User: I have a nanobody designed against the cyanobacterial nitrogen regulatory protein P-II. How does it sit?

The target is: MQAVKRIEIVSDSVESHKIIKVLESVGVLNYTVIRNVIGKGVRGTNSGDLDMSMLENDYVIAFFLEEKTKSLVEKLKPVTKKFGGVCYISDAMAIHAVQSISS

The starting design is: QVQLVESVGGLVQPGDSLRLSCAASGPGASTVPLAWFRQVPGKEREFVSHIGLTGVALYADSVEGRFTISRDSAKRTVYLQMNTLAPEDTAAYYCAAGSPFALSYNSAKDYDSWGQGTLVTVSS

Here is the predicted structure of the unmutated complex.
Amino acid sequence: MQAVKRIEIVSDSVESHKIIKVLESVGVLNYTVIRNVIGKGVRGTNSGDLDMSMLENDYVIAFFLEEKTKSLVEKLKPVTKKFGGVCYISDAMAIHAVQSISS
Amino acid sequence: QVQLVESVGGLVQPGDSLRLSCAASGPGASTVPLAWFRQVPGKEREFVSHIGLTGVALYADSVEGRFTISRDSAKRTVYLQMNTLAPEDTAAYYCAAGSPFALSYNSAKDYDSWGQGTLVTVSS
């Protein structure tokens, strides 16, 4: 097992591509994007009732080594400040899979 | 598992350019990070460049400004454009596909699929 950081970002669907490019720019190349989530936060209502096509959010989750935290946060600040979004970093443990080449 | 086949390398003169390509196939070929490594006999494989799914590239300091990695996801192909080649660029070049569980993609251990390698020789 490996200690890692987890980042979770809820943002407008229009801007999630910029968040993904920031992740890639610091070498975080493994991430998950869940599209069309409902969110309610401080910058206003992003909740859709049963018709959610007009106010959509994406949820981006990624895991990375602690050494990447400073550069990731610094590069995310201008994106989240300009376009909005909520970003949380927490601790996690990664379970590594056995590599097929090494067996 | 992703399978990788590099193009033929070559013998070039200092200052020349060469473009390598690598075709990826198999399950996951269009969704994994792709990279180039190189190896001089007697040394460990050295990271050259990797590229994410959105096309954002990172480079080793020794090649930044001279080499360009690019990706054509529709053709499942990664390219390495090598400009201003020098004798110290002489190596076997390997295409690699990243492990879906890697946390960093700057080391050979983070890649679980490899091409056969192709030799690039820059004459002195």

Expert: Every structure and outcome here is a computed prediction, with nothing measured. Numbering runs sequentially along each chain, without an antibody scheme.

The binder's CDR2 lies along a target helix. Its Thr54, Val56 and Leu58 together cover Ile20, Lys21, Glu24 and Ser25, while Leu53 and Thr54 hydrogen-bond to Glu24. The binder's His50 and Tyr105 rest on the target's Leu29. In CDR3, Pro100 makes a backbone hydrogen bond to the target's Asn30, and Leu103 meets Val4 and Leu65.

Substitutions are always in the binder, and the residues they touch are the target's. Each variant is compared with the baseline, the best design so far.

User: What do Thr54 to Tyr and Phe101 to Trp do?

Expert: Thr54 contacts Ile20, Lys21 and Glu24, while Phe101 grazes Asn30. The variant is superior by the score and becomes the baseline. Tyr54 reaches His17 as well as Ile20 and Lys21, Trp101 meets His96, and Val56 gains a backbone hydrogen bond to Glu24. The larger rings probably cover more surface, though either could be responsible.

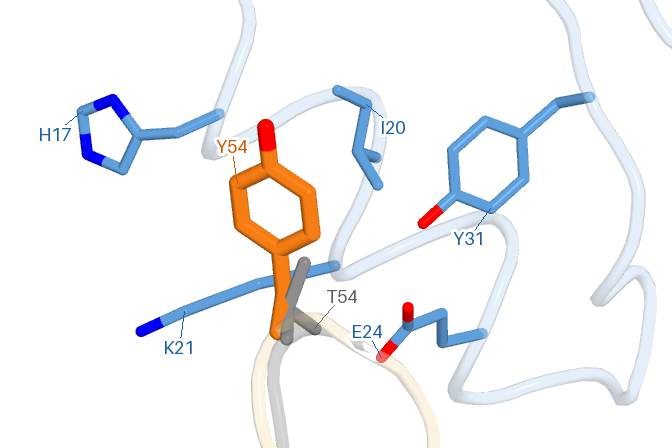
Thr54 to Tyr near His17, Ile20, Lys21 and Glu24, with the old side chain gray, the new one orange and target residues blue. Only one of the repeated predictions is pictured each time, with dashes for its possible hydrogen bonds; the text follows the consensus of the predictions, so the two can differ.

User: And Gly52 to Leu with Ser99 to Val?

Expert: Gly52 brushes Glu24, and Ser99 has no consistent contact. By the score, this pair is far inferior. No reliable pose emerges, perhaps because leucine crowds the loop.

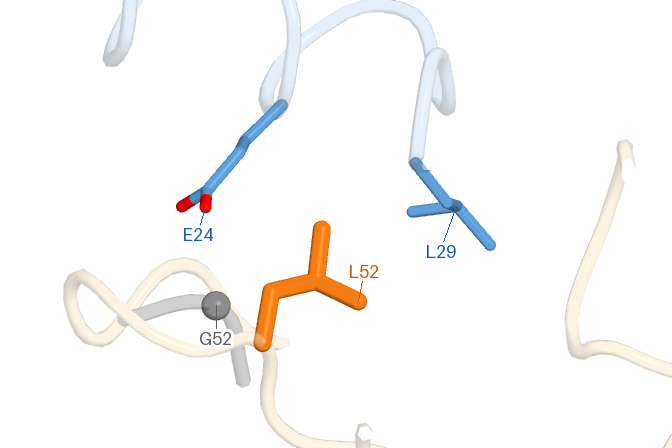
Gly52 to Leu, with the target's Glu24 and Leu29.

User: Suppose Gly52 to Leu comes with Lys109 to Asn.

Expert: Lys109 only skims Val98 and Gln99 in the target's tail. The result is again far inferior, with no dependable pose. Suspicion falls on the shared leucine, since glycine permits tight spacing and unusual backbone angles.

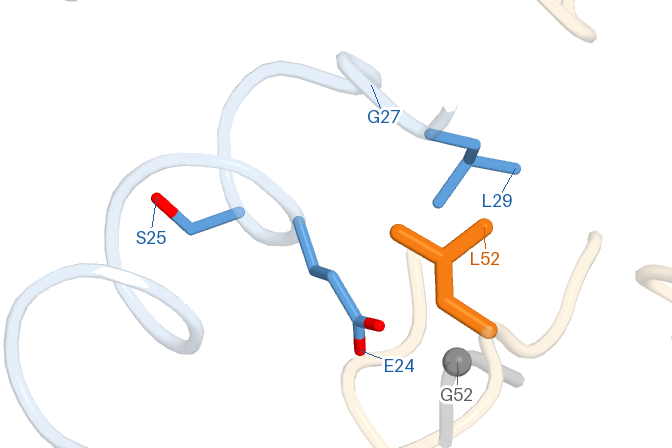
Gly52 to Leu among the target's Glu24, Ser25, Gly27 and Leu29.

User: How about Leu58 to Ser and Asp110 to Ala?

Expert: Leu58 rests on Ser25, and Asp110 hardly reaches the target's Val98. The score rates this far inferior. The binder's placement becomes uncertain, possibly because serine covers less of the helix end.

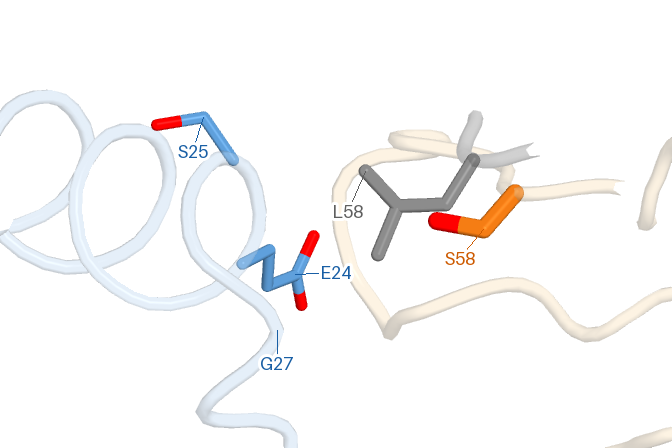
Leu58 to Ser beside the target's Glu24, Ser25 and Gly27.

User: What about Gly98 to Leu and Pro100 to Ser?

Expert: Gly98 has no lasting contact, and Pro100 now only grazes Asn30. This variant is superior by the score, so both substitutions carry forward. Leu98 settles against Leu29, Ser100 still grazes Asn30, and Tyr54 adds contact with Tyr31. Pairing two hydrophobic leucines is a plausible gain, though serine may also help by freeing the backbone.

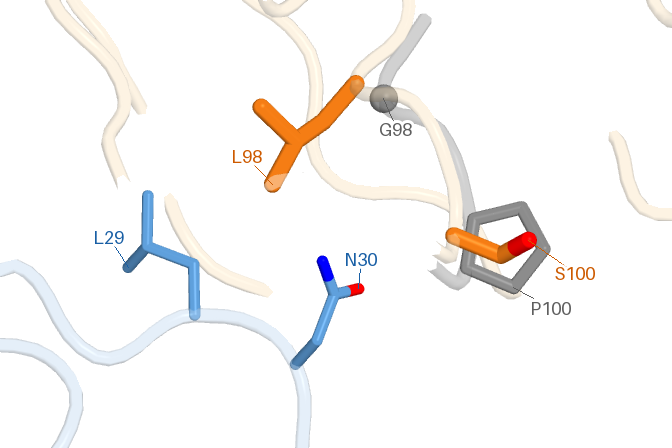
Gly98 to Leu and Pro100 to Ser, with the target's Leu29 and Asn30.

User: Take Pro33 to Phe with Ala102 to Gly.

Expert: Pro33, in CDR1, lightly touches Leu29, and Ala102 has a backbone hydrogen bond to Asn30. The pair comes out inferior by the score. Phe33 gains Leu29 and Tyr31, but the bonds from the binder's positions 99 and 102 to Asn30 vanish. Tyr54 also loses Tyr31, and Leu103 loses Val4. The ring may displace its neighbors, or glycine may loosen CDR3.

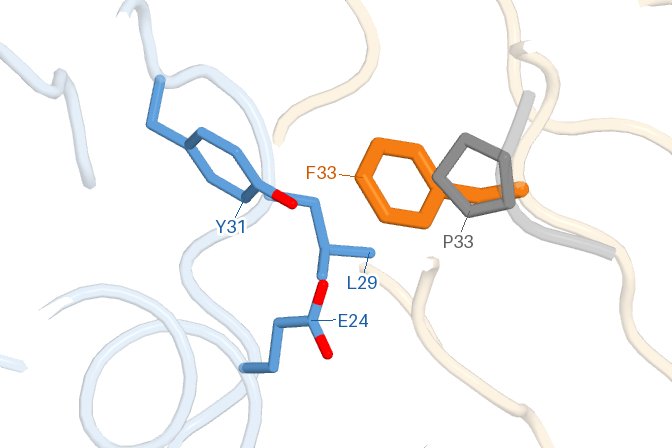
Pro33 to Phe near the target's Glu24, Leu29 and Tyr31.

User: What happens with Tyr54 to Thr and Lys109 to Ala?

Expert: Tyr54 spans His17, Ile20, Lys21 and Tyr31, and hydrogen-bonds to Glu24 and Arg35. Lys109 lies against Gln99. The score puts this far below the baseline. Thr54 resumes its starting contacts, giving up His17, Tyr31 and Arg35, while Ala109 meets the target's Ser100. Tyrosine's reach probably matters, though the alanine confounds the comparison.

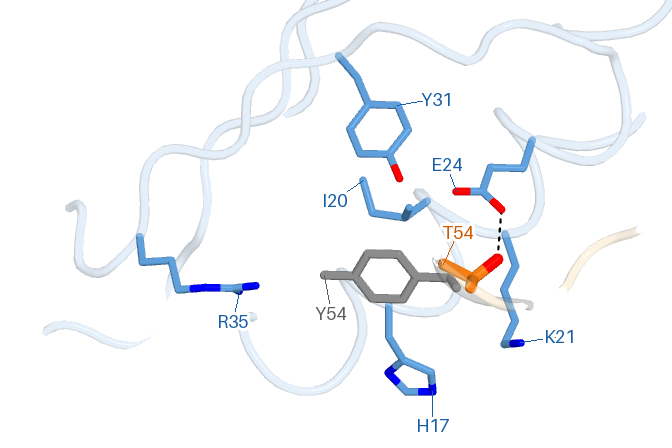
Tyr54 to Thr, with the target's His17, Ile20, Lys21, Glu24, Tyr31 and Arg35.

User: And Leu58 to Val plus Leu98 to Asn?

Expert: These leucines cover Ser25 and Leu29, respectively. Replacing them is far inferior by the score. No trustworthy pose remains. Valine is shorter and asparagine polar, so both contacts could suffer.

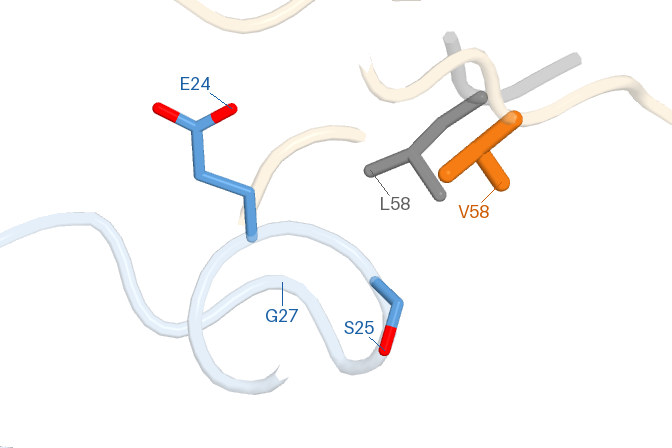
Leu58 to Val near the target's Glu24, Ser25 and Gly27.

User: How do Leu58 to Arg and Leu103 to Ile fare?

Expert: Leu58 sits on Ser25, and Leu103 on Val4, Phe63, Leu65 and Ala97. They prove far inferior by the score. Arg58 hydrogen-bonds to Ser25's backbone, Ile103 trades Ala97 for Phe64, and Pro33 presses on Leu29. These contacts don't readily explain so large a drop.

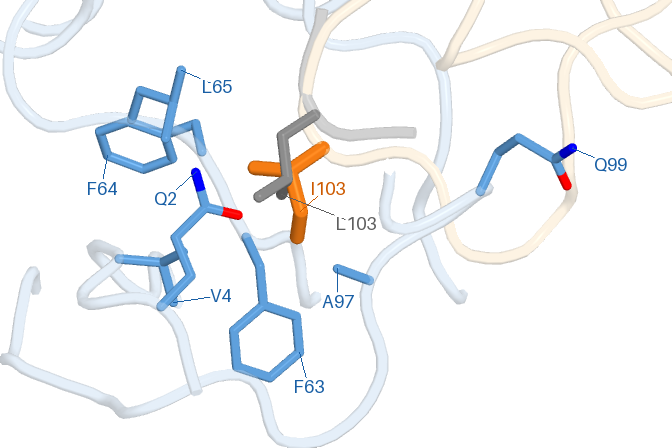
Leu103 to Ile among the target's Val4, Phe63, Phe64, Leu65 and Ala97.

User: What of Leu103 to Trp with Tyr105 to Gln?

Expert: Leu103 occupies that hydrophobic patch, and Tyr105 lies over Gly27 and Leu29. Here the score is far inferior, and the pose is unresolved. Glutamine lacks a flat ring to lay on the target loop, which may be the cost, but the two effects can't be separated.

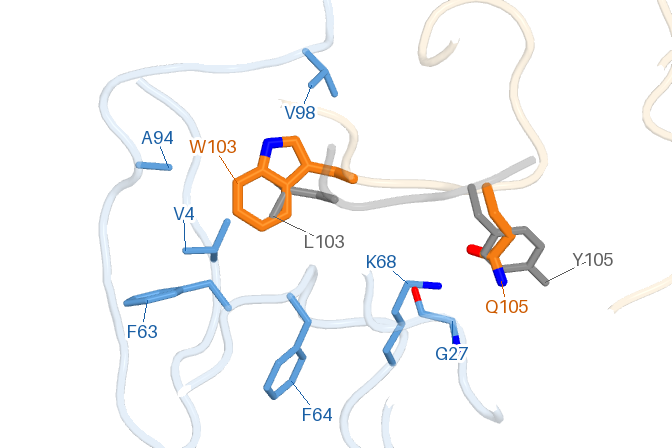
Leu103 to Trp and Tyr105 to Gln, with the target's Val4, Gly27, Phe63 and Phe64.

User: Consider Tyr54 to Leu and Val56 to Leu.

Expert: Tyr54 bridges the helix and Tyr31. Val56 fits against Lys21, Glu24 and Ser25. The variant scores as far inferior, without a credible pose. Leucine lacks tyrosine's ring and hydroxyl, and may be too bulky at 56.

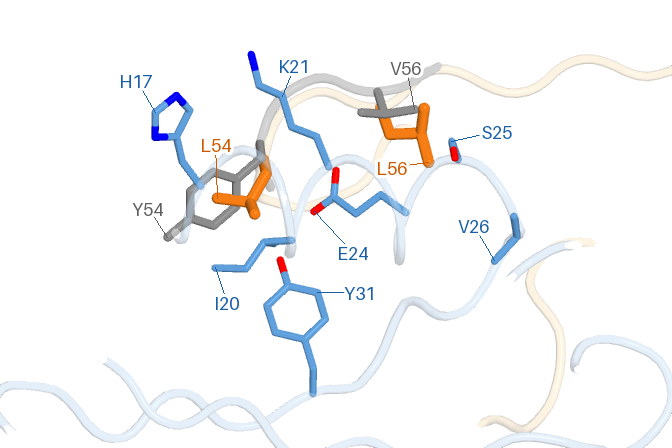
Tyr54 to Leu and Val56 to Leu, overlaid on the earlier pose near the target's His17, Ile20, Lys21, Glu24 and Ser25.

User: And Val56 to Ile with Tyr105 to Ile?

Expert: Val56 sits on the helix, and Tyr105 on Gly27 and Leu29. By the score, the baseline is far superior. The variant finds no convincing pose, so hydrophobicity alone seems insufficient at one or both sites.

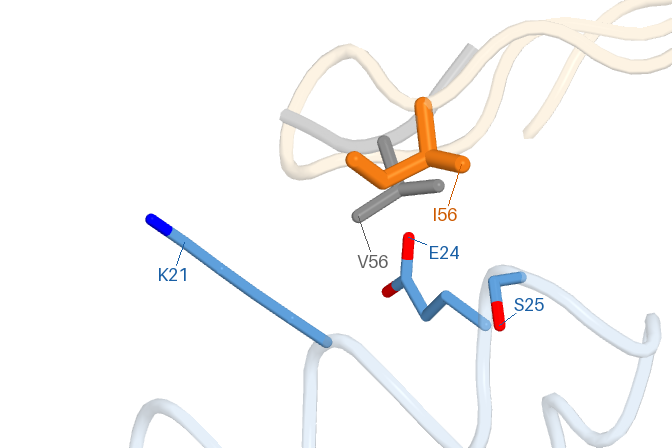
Val56 to Ile beside the target's Lys21, Glu24 and Ser25.

User: What about Leu53 to Phe and Tyr105 to Arg?

Expert: Leu53 bonds through its backbone to Glu24, while Tyr105 covers the Leu29 loop. This combination is far inferior by the score. Phe53 keeps the bond, but Arg105 finds no stable partner and the binder shifts. A flexible, charged side chain probably suits that nonpolar spot poorly.

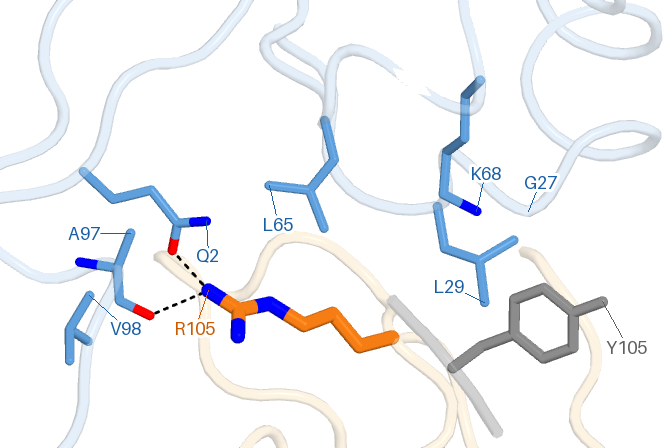
Tyr105 to Arg, with the target's Gly27, Leu29, Leu65 and Lys68.

User: Now Tyr54 to Leu, Leu98 to Trp and Tyr105 to Ile?

Expert: Tyr54 holds the helix, and the other two share Leu29. The trio ranks far inferior by the score. With no settled pose, the cause is unclear, though both tyrosine replacements appear in earlier losses.

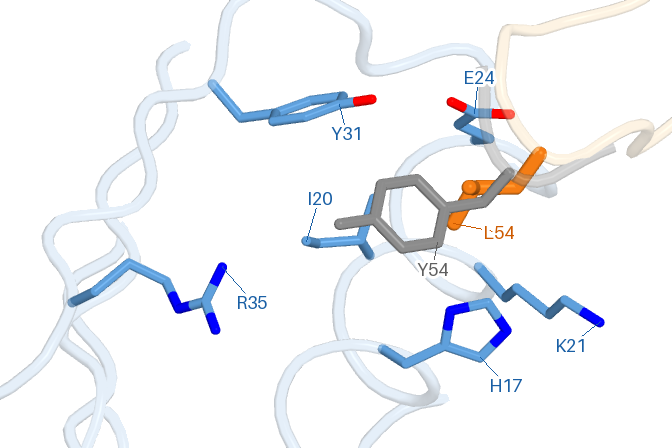
Tyr54 to Leu near the target's His17, Ile20, Lys21, Tyr31 and Arg35.

User: How about Leu103 to Phe, Tyr105 to Trp and Lys109 to Tyr?

Expert: The originals touch the Val4 patch, the Leu29 loop and Gln99, respectively. The score judges the variant far inferior, and its placement is unreliable. Even another aromatic may not match Tyr105's fit, though any of the three could be at fault.

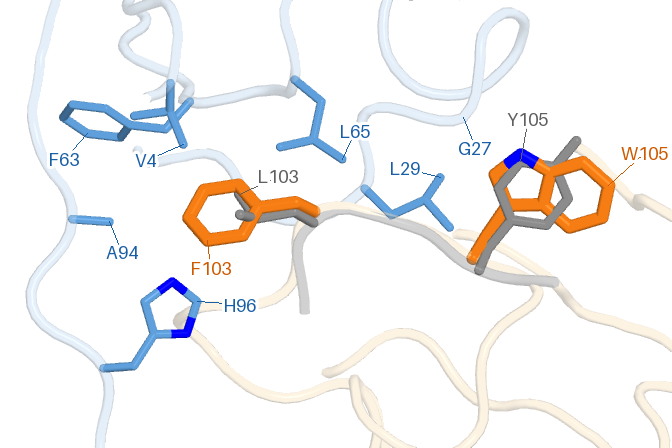
Leu103 to Phe and Tyr105 to Trp, with the target's Val4, Gly27, Leu29, Phe63 and Leu65.

User: What do Gly52 to Thr and Val56 to Ile give?

Expert: Both originals lie by Glu24, the glycine only just touching. They give a far inferior score and no firm pose. Each adds bulk where CDR2 may have little room.

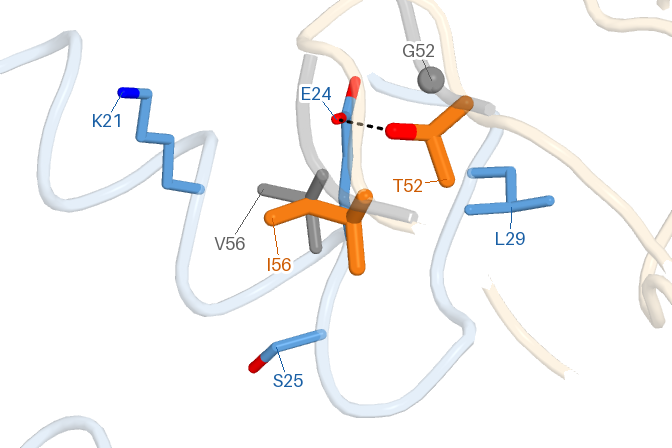
Val56 to Ile and Gly52 to Thr near the target's Lys21, Glu24, Ser25 and Leu29.

User: And Gly52 to Arg with Ser100 to Asn?

Expert: Gly52 brushes Glu24, and the binder's Ser100 brushes Asn30. This too is far inferior by the score. No clear pose supports a salt bridge to Glu24. Leucine, threonine and arginine at 52 all accompany large losses, suggesting a need for glycine.

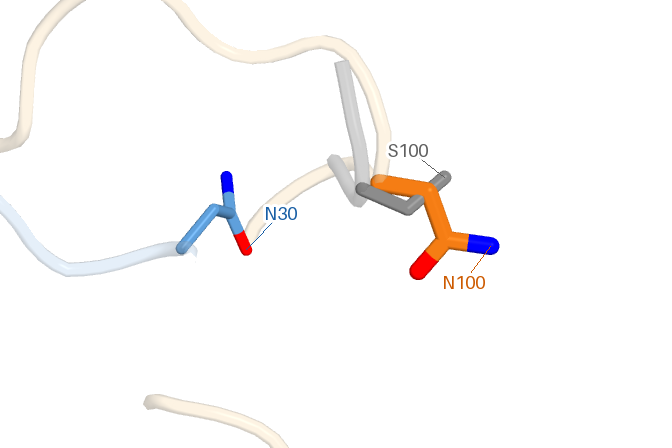
Ser100 to Asn, overlaid on the earlier pose beside the target's Asn30.

User: What about Ser99 to Lys, Leu103 to Trp and Ser104 to His?

Expert: Ser99 has a backbone hydrogen bond to Asn30, Leu103 sits on the Val4 patch, and Ser104 has no regular partner. By the score, the variant is superior and becomes the baseline. Trp103 keeps Val4, Phe63 and Leu65, and exchanges Ala97 for Phe64 and Ala94. His104 skims Leu29, Leu65 and Glu67. Lys99 has no persistent contact, His50 loses Leu29, and Tyr54 loses Lys21.

The broad indole may fill the patch better, though nothing isolates it. Its earlier loss alongside Tyr105 to Gln may therefore reflect the missing tyrosine.

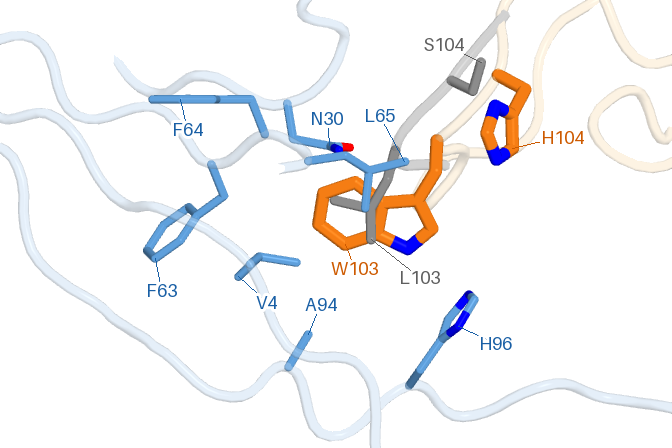
Leu103 to Trp and Ser104 to His, with the target's Val4, Phe63, Phe64, Leu65 and Ala94.

User: And Leu58 to Asn with Ser100 to Gly?

Expert: Leu58 rests on Ser25, and Ser100 grazes Asn30. The pair is far inferior by the score. Asn58 only skims Glu24 and Ser25, while Gly100 stays marginal at Asn30. Losing leucine's nonpolar cover could explain this, consistent with the serine, valine and arginine variants.

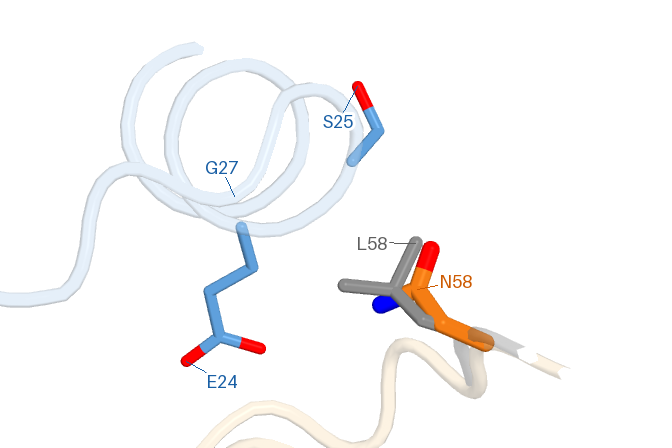
Leu58 to Asn beside the target's Glu24, Ser25 and Gly27.

User: Which design is best overall?

Expert: The one carrying Tyr54, Leu98, Lys99, Ser100, Trp101, Trp103 and His104. It is far superior to the start by the score, with a moderately confident predicted interface.

Its sequence is: QVQLVESVGGLVQPGDSLRLSCAASGPGASTVPLAWFRQVPGKEREFVSHIGLYGVALYADSVEGRFTISRDSAKRTVYLQMNTLAPEDTAAYYCAALKSWAWHYNSAKDYDSWGQGTLVTVSS

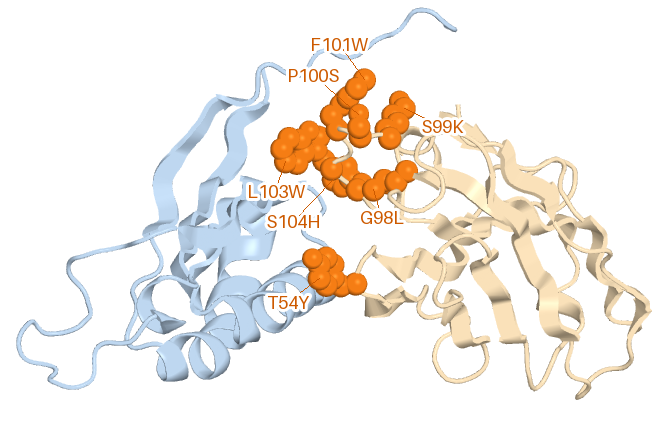
The final complex, with the target pale blue, the binder pale orange and side chains that differ from the start as orange spheres.

User: So what does this target want from a binder?

Expert: The predictions favor coverage of three areas. On the target helix, they favor the binder's Tyr54 against His17 and Ile20, compact Val56 beside Lys21, and Leu58 over Ser25. Backbone hydrogen bonds from 53, 54 and 56 hold Glu24.

Around the target's Leu29, they favor hydrophobic Leu98 and the ring of Tyr105, with Ala102's backbone bonded to Asn30. On the patch formed by Val4, Phe63, Phe64, Leu65 and Ala94, they favor a large hydrophobic residue at 103, with tryptophan in the best design.

They argue against adding a side chain at 52, enlarging Val56, making Leu58 shorter or polar, and replacing either Tyr54 or Tyr105. Because substitutions always come in groups, each single-position preference remains an inference.